# Designing a minibinder against UPF0254 protein Mhun_0230

The target is UPF0254 protein Mhun_0230 from Methanospirillum hungatei.

Target sequence: MVIRVALAECFTHGLISREIHAFSMGYPLTYHWSTDPEDFPISVIAGLFIPTLSGIRTILHFEPLPPAEVINDIKIYNQDQDLLMAFLMAQAVKNLTCADIGIGTCAGVGKGGIALVYEKGSEVITSEHYADLRFSSACEIMSRQKSGVVMCLRHFESILNTKFKNCQKIIPSN

Starting binder: SSYISSLSNKQLKSLIEALKIAIEKYGERDKGSPQFKFYKETMDELIKKMKKQIKKQEEKEKQ

In silico complex, binder last:
Amino acid sequence: MVIRVALAECFTHGLISREIHAFSMGYPLTYHWSTDPEDFPISVIAGLFIPTLSGIRTILHFEPLPPAEVINDIKIYNQDQDLLMAFLMAQAVKNLTCADIGIGTCAGVGKGGIALVYEKGSEVITSEHYADLRFSSACEIMSRQKSGVVMCLRHFESILNTKFKNCQKIIPSN
Amino acid sequence: SSYISSLSNKQLKSLIEALKIAIEKYGERDKGSPQFKFYKETMDELIKKMKKQIKKQEEKEKQ
Repeated sequence: MVIRVALAECFTHGLISREIHAFSMGYPLTYHWSTDPEDFPISVIAGLFIPTLSGIRTILHFEPLPPAEVINDIKIYNQDQDLLMAFLMAQAVKNLTCADIGIGTCAGVGKGGIALVYEKGSEVITSEHYADLRFSSACEIMSRQKSGVVMCLRHFESILNTKFKNCQKIIPSN
Repeated sequence: SSYISSLSNKQLKSLIEALKIAIEKYGERDKGSPQFKFYKETMDELIKKMKKQIKKQEEKEKQ
């Protein structure tokens, strides 16, 4: 049937949500998909951009990890904390929406954290680019963001093909 | 899961402490709510999995 996806994005600014939604509607944006939307019907239940501690508390209903630093309600985490935060955000948004796949992203100092959570497992990864939200240039921060989007979507495609592709898919044609 | 199993014991202990602090802080804000109860149960299960992984890795180190 339809694969329900929910996202809670911080450093990726809602871009993953938009790429997946556009793909599901048949007009992909910038990411080059290797999968066919007709093989994987997707509904994006919610694509949330939540950059602040108060947004996490009020929308996702959980207490975020204690950050090493807070600037204008923006949390600054190290690499290990970013990974766990991404996982917690993915889990929370999945549970709140009853989605099949929850996606969460968070980045302070490091390569960021990206989590994809589904019924029988999870994947927690980084982007391929380092930045420090406090001190890095806008170019470096945007490079990390773009890398995070691409990495997330590559792993999302892998999850579709390995966990949701099944031949009993659903209603095979005669 | 592969995420928890990929962490060192030092990383797991640090993250468990961070989770405990978060649980305490949420409890100060909203101790009696169903939302806090669900949150605490979820985080306690995660901490339990992390502690189990620590013990698993300590036993491998003794071998």

Nothing here is measured: every structure and every effect on binding is a model's prediction.

## p.Thr42Tyr

Thr42, in the binder's third helix, only grazes target Gln91. The replacement p.Thr42Tyr probably impairs binding severely. The candidate cannot be placed reliably on the target, perhaps because the ring has no room, and the starting sequence remains the parent.

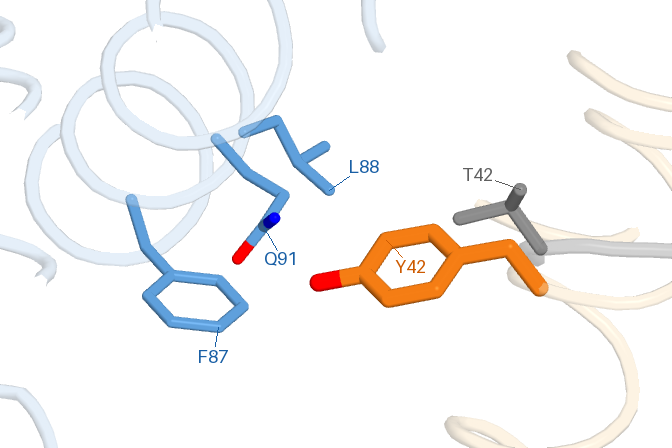
The p.Thr42Tyr site near Phe87, Leu88 and Gln91, with the old side chain gray, the new one orange and target residues blue. Throughout, dashed lines are the polar contacts of just the one model drawn; the description keeps to bonds found in a majority of the models.

## p.Tyr3Trp

Tyr3, in the first helix, lies against target Leu83, Leu84 and Val124 and hydrogen-bonds to the Leu84 backbone. In the predictions, p.Tyr3Trp appears to boost binding, and it enters the parent sequence. Tryptophan gives up the hydrogen bond and Leu83 but reaches Phe87. Its broader ring presumably covers this hydrophobic patch better.

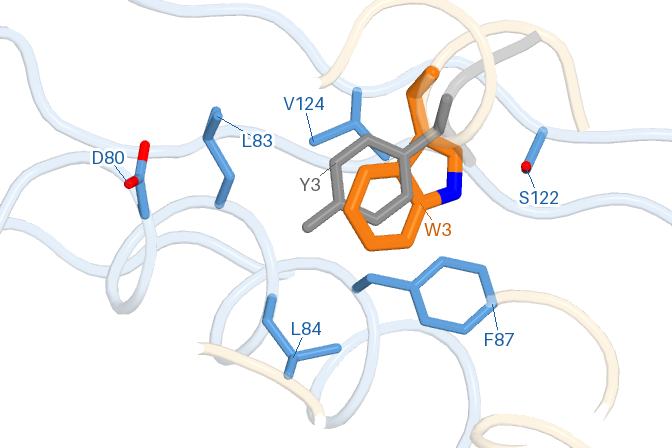
p.Tyr3Trp beside target Leu83, Leu84, Phe87 and Val124.

## p.Leu46Phe

Leu46, in the third helix, rests on target Phe87. In silico, the affinity of p.Leu46Phe falls far below the parent's. The ring adds contact with target Leu84, but binder Trp3 loses Phe87, which suggests crowding over the shared patch.

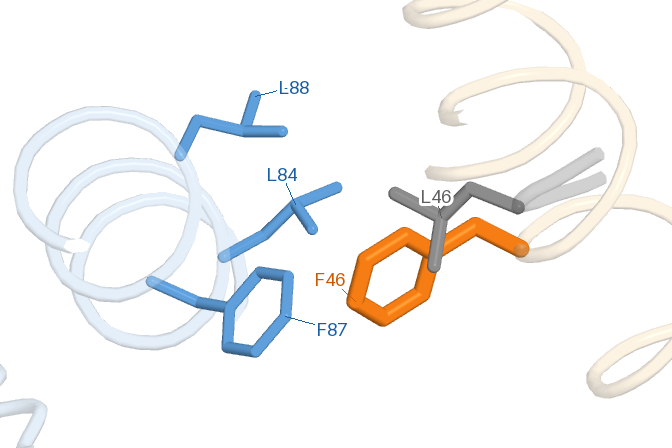
p.Leu46Phe beside target Leu84, Phe87 and Leu88.

## p.Leu19Ile

Leu19, in the second helix, touches target Leu65 and Leu84. Carrying p.Leu19Ile, the binder is predicted to bind better, and this candidate becomes the parent sequence.

Ile19 keeps only Leu84, while binder Leu7 picks up target Asp80. Elsewhere in the binder, Trp3 leaves Phe87, Met50 eases off Leu84, and Gln11 loses its hydrogen bond to Asp80. The contacts do not readily explain the gain.

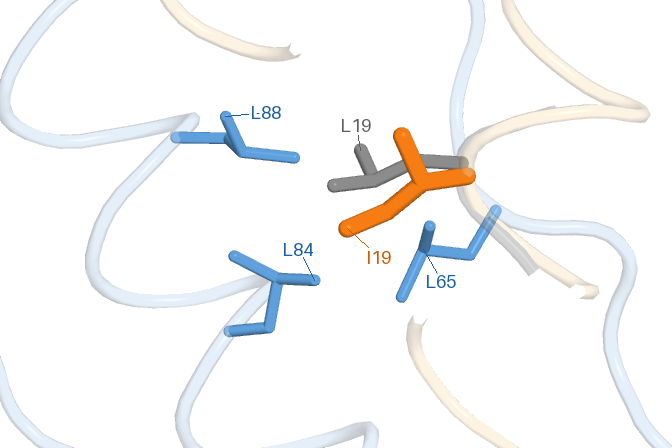
p.Leu19Ile beside target Leu65, Leu84 and Leu88.

## p.Met50Ile

Met50, in the third helix, now just brushes target Leu84. The replacement p.Met50Ile probably weakens binding. Isoleucine finds no lasting contact, and binder Leu46 trades target Phe87 for Leu84, so the shorter, branched side chain may unsettle its neighbors.

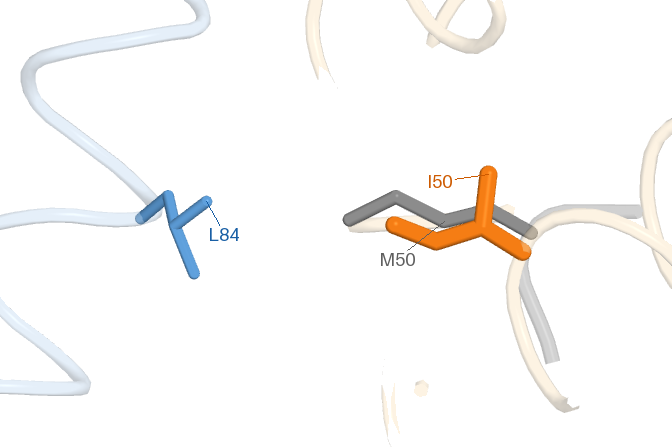
p.Met50Ile near target Leu84.

## p.Trp3Phe

In the current parent, Trp3 covers target Leu83, Leu84 and Val124. In the model, p.Trp3Phe appears to compromise binding. Phenylalanine keeps these partners and adds Phe87, though binder Leu7 loses target Asp80 and binder Phe38 loses target Asn95. With tyrosine also trailing tryptophan, ring size seems to matter more than reaching Phe87.

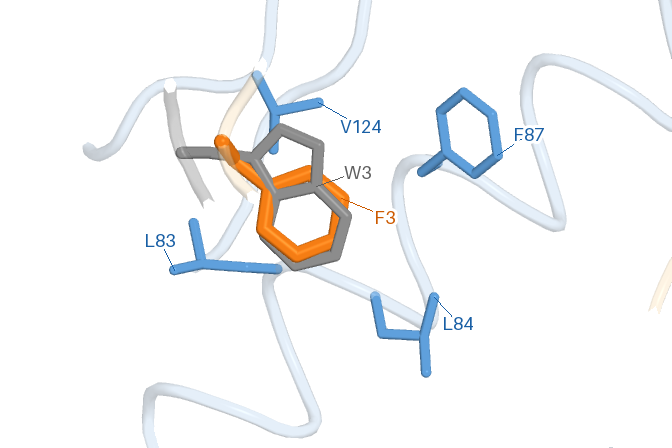
p.Trp3Phe beside target Leu83, Leu84, Phe87 and Val124.

## p.Leu7Tyr

Leu7, in the loop after the first helix, leans on target Asp80. Computed affinity for p.Leu7Tyr declines relative to the parent. Tyrosine hydrogen-bonds to the Asp80 backbone and touches target Leu83, which binder Trp3 loses. The ring may be taking over surface that tryptophan uses better.

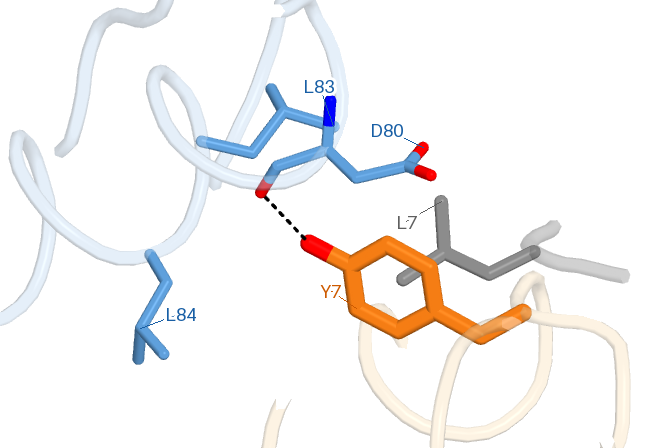
p.Leu7Tyr beside target Asp80, Leu83 and Leu84.

## p.Tyr39Glu

Tyr39, in the third helix, lies along target Phe62 and Glu63 and hydrogen-bonds to the Glu63 backbone. With p.Tyr39Glu, the binder is expected to bind worse than the parent. Of those contacts, only Phe62 survives. Losing the ring and its hydroxyl is the likely cost, perhaps compounded by an acid near Glu63.

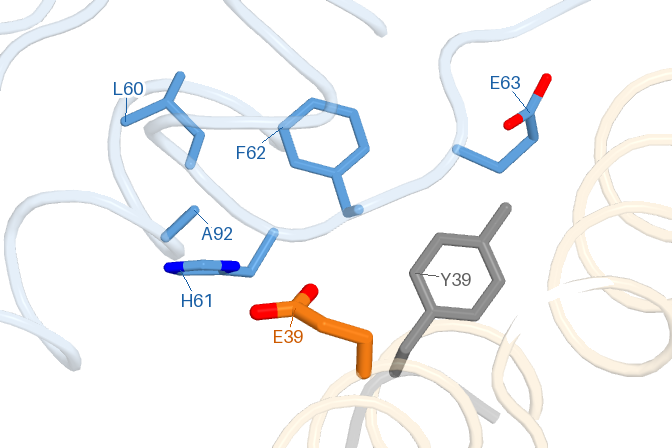
p.Tyr39Glu beside target His61, Phe62 and Glu63.

## p.Leu7Ala

The replacement p.Leu7Ala trims the loop leucine that meets target Asp80. It probably impairs binding badly. Alanine makes no persistent contact, and binder Leu15 loses target Leu84. Binder Gln11 regains its hydrogen bond to Asp80, but that apparently cannot make up for the missing bulk.

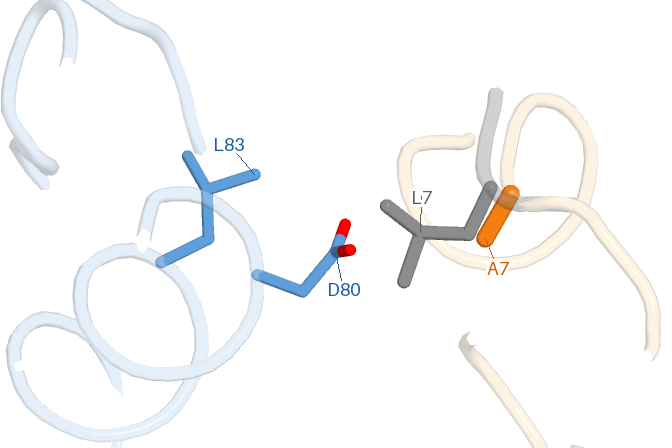
p.Leu7Ala near target Asp80 and Leu83.

## p.Lys25Gln

Lys25, in the second helix, forms a salt bridge with target Glu63, although it also sits near the positive target Arg57. By prediction, p.Lys25Gln sharply compromises binding. Neutral glutamine hardly reaches Glu63, and binder Phe38 loses target Asn95. The salt bridge seems to be worth much more than any relief from repulsion.

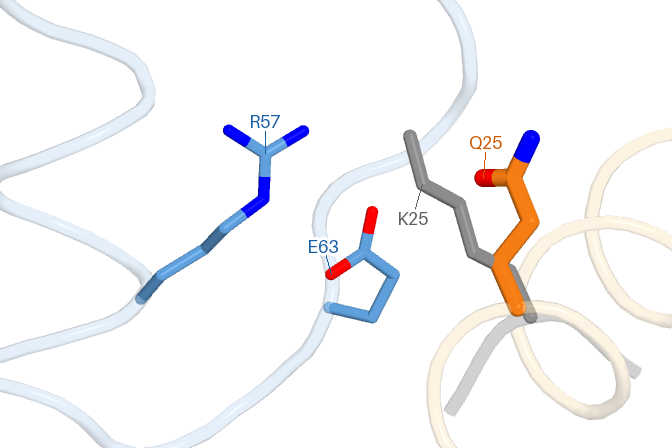
p.Lys25Gln near target Arg57 and Glu63.

## p.Leu7Val

Here valine replaces the binder's Leu7 against target Asp80. In silico, the p.Leu7Val candidate has lower affinity than the parent. Valine still touches Asp80, but binder Leu15 again loses target Leu84. Leucine looks well sized for the spot: valine and especially alanine seem too small, and tyrosine too large.

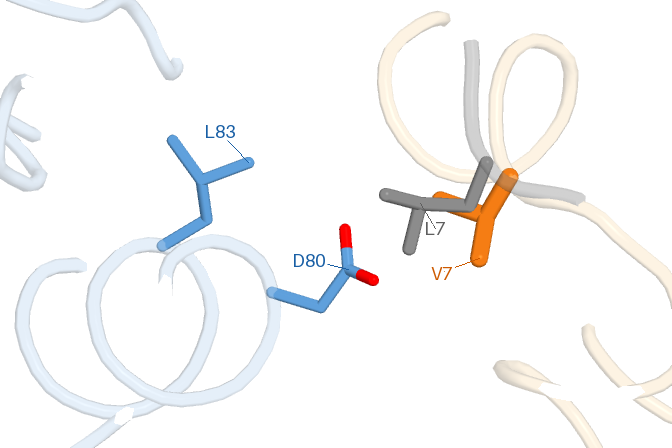
p.Leu7Val near target Asp80 and Leu83.

## p.Gln11Ile

Gln11, in the second helix, also touches target Asp80. Carrying p.Gln11Ile, the binder is predicted to bind less well. Isoleucine keeps that contact, but binder Leu7 loses it, and binder Tyr26 loses target Phe62 and a hydrogen bond to the His61 backbone. A branched hydrophobe beside the acid may shift how the whole helix sits.

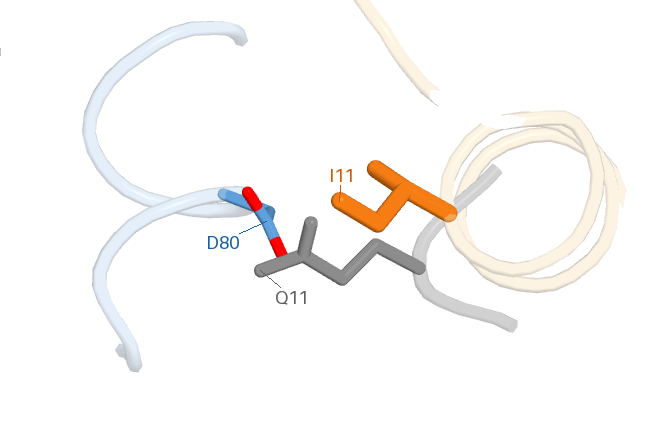
p.Gln11Ile beside target Asp80.

## p.Ala22Arg

Ala22, in the second helix, makes glancing contact with target Glu63 and Pro64. The replacement p.Ala22Arg probably does serious harm to binding. No dependable binding mode emerges. Arginine could in principle pair with Glu63, but it may be too long to fit where the helix passes this loop.

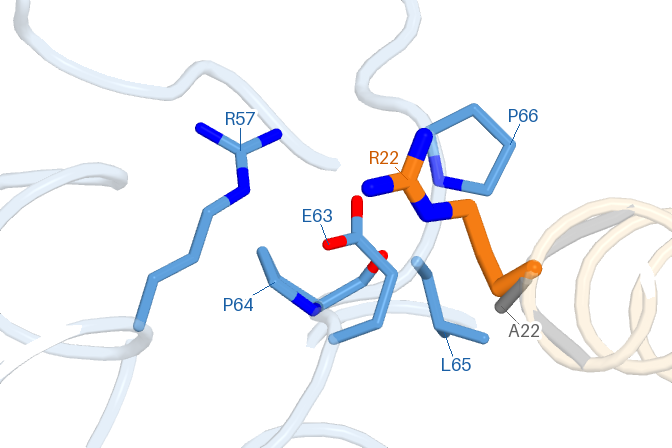
p.Ala22Arg, laid onto the parent's pose, near target Arg57, Glu63, Pro64 and Pro66.

## p.Gln35Tyr

Gln35, in the third helix, only skims target His61. In the model, p.Gln35Tyr appears to strengthen binding, and it joins the parent sequence. The ring settles against target His61 and Leu96, plausibly burying surface that glutamine leaves open, though binder Leu15 loses target Leu84.

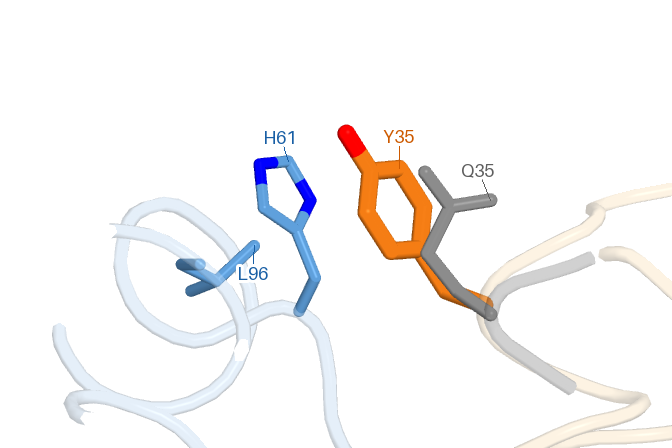
p.Gln35Tyr beside target His61 and Leu96.

## p.Tyr35Phe

The replacement p.Tyr35Phe removes the hydroxyl from the ring between target His61 and Leu96. Computed affinity is on par with the parent, which keeps its tyrosine. Phenylalanine makes the same contacts, so the benefit likely comes from the ring itself.

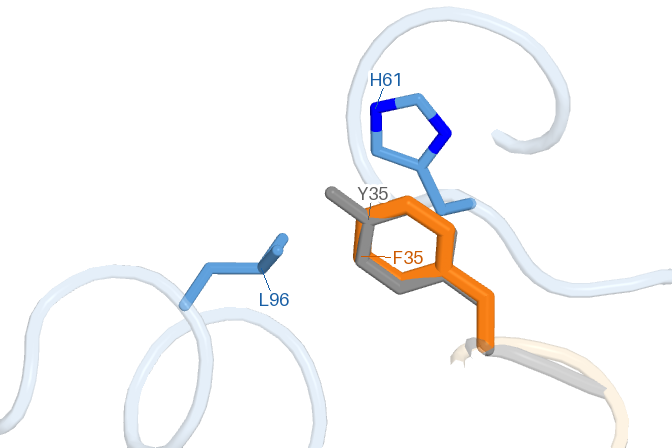
p.Tyr35Phe beside target His61 and Leu96.

## p.Tyr39Lys

Binder Tyr39 still holds target Phe62 and Glu63, including the backbone hydrogen bond. With p.Tyr39Lys, the binder is expected to bind far worse, and its position on the target becomes uncertain. Since both charges lose here, the site seems to need tyrosine's shape and hydrogen bonding more than a countercharge for Glu63.

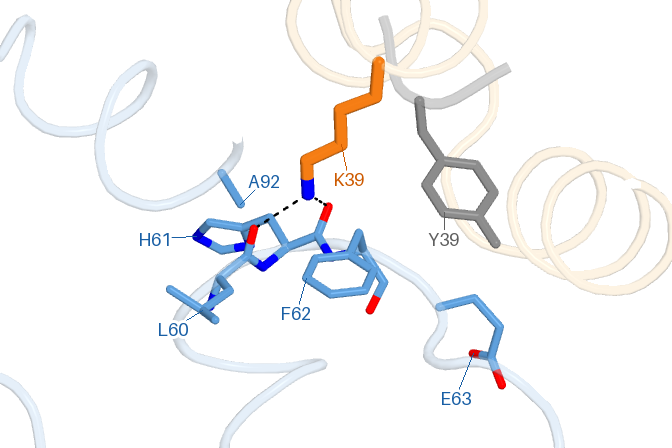
p.Tyr39Lys near target His61, Phe62 and Glu63.

## p.Ser5Lys

Ser5, in the first helix, has no consistent contact with the target. The replacement p.Ser5Lys probably makes no difference to binding and is not kept. Lysine also stays clear of the target, presumably facing solvent.

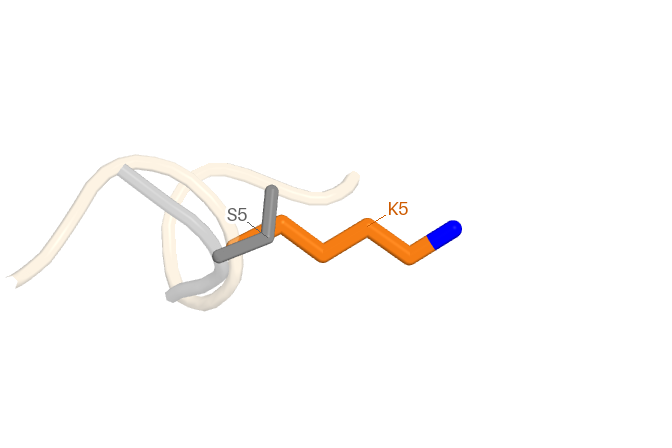
p.Ser5Lys, with no target residue close enough to draw.

## The resulting binder

The best design carries p.Tyr3Trp, p.Leu19Ile and p.Gln35Tyr. It is predicted to bind far better than the starting sequence, with a confidently modelled interface.

Final sequence: SSWISSLSNKQLKSLIEAIKIAIEKYGERDKGSPYFKFYKETMDELIKKMKKQIKKQEEKEKQ

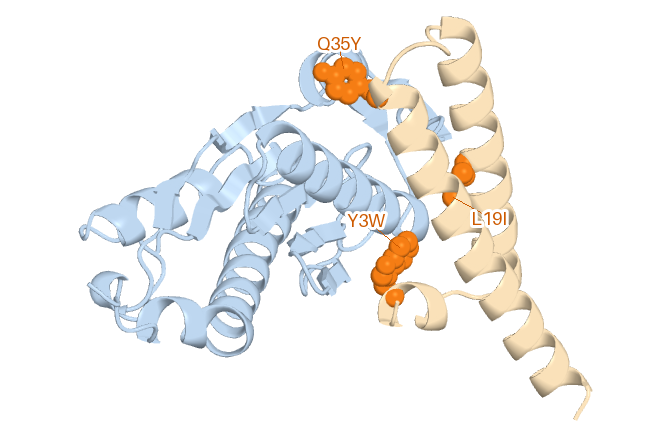
The final complex, with the target pale blue, the binder pale orange and side chains that differ from the start as orange spheres.

## What this target wants

On the target's hydrophobic patch of Leu83, Leu84, Phe87, Leu88 and Val124, the predictions favor tryptophan at binder position 3, isoleucine at 19 and leucine at 46, with Met50 at the edge. Binder Met43 covers Leu88 but is untested. Beside target Asp80, they favor leucine at 7 and polar glutamine at 11.

Along the target loop from His61 to Pro66, they favor a positive charge at binder position 25 to pair with Glu63, tyrosine at 39, and tyrosine or phenylalanine at 35 against His61 and Leu96. Binder Tyr26 and Arg29 also engage this loop, though neither is varied.

The predictions argue against bulky replacements at binder positions 22, 42 and 46, charge at 39, neutralizing Lys25 and shrinking Leu7. Extra contacts alone are a poor guide, since a side chain that gains them may displace a neighbor.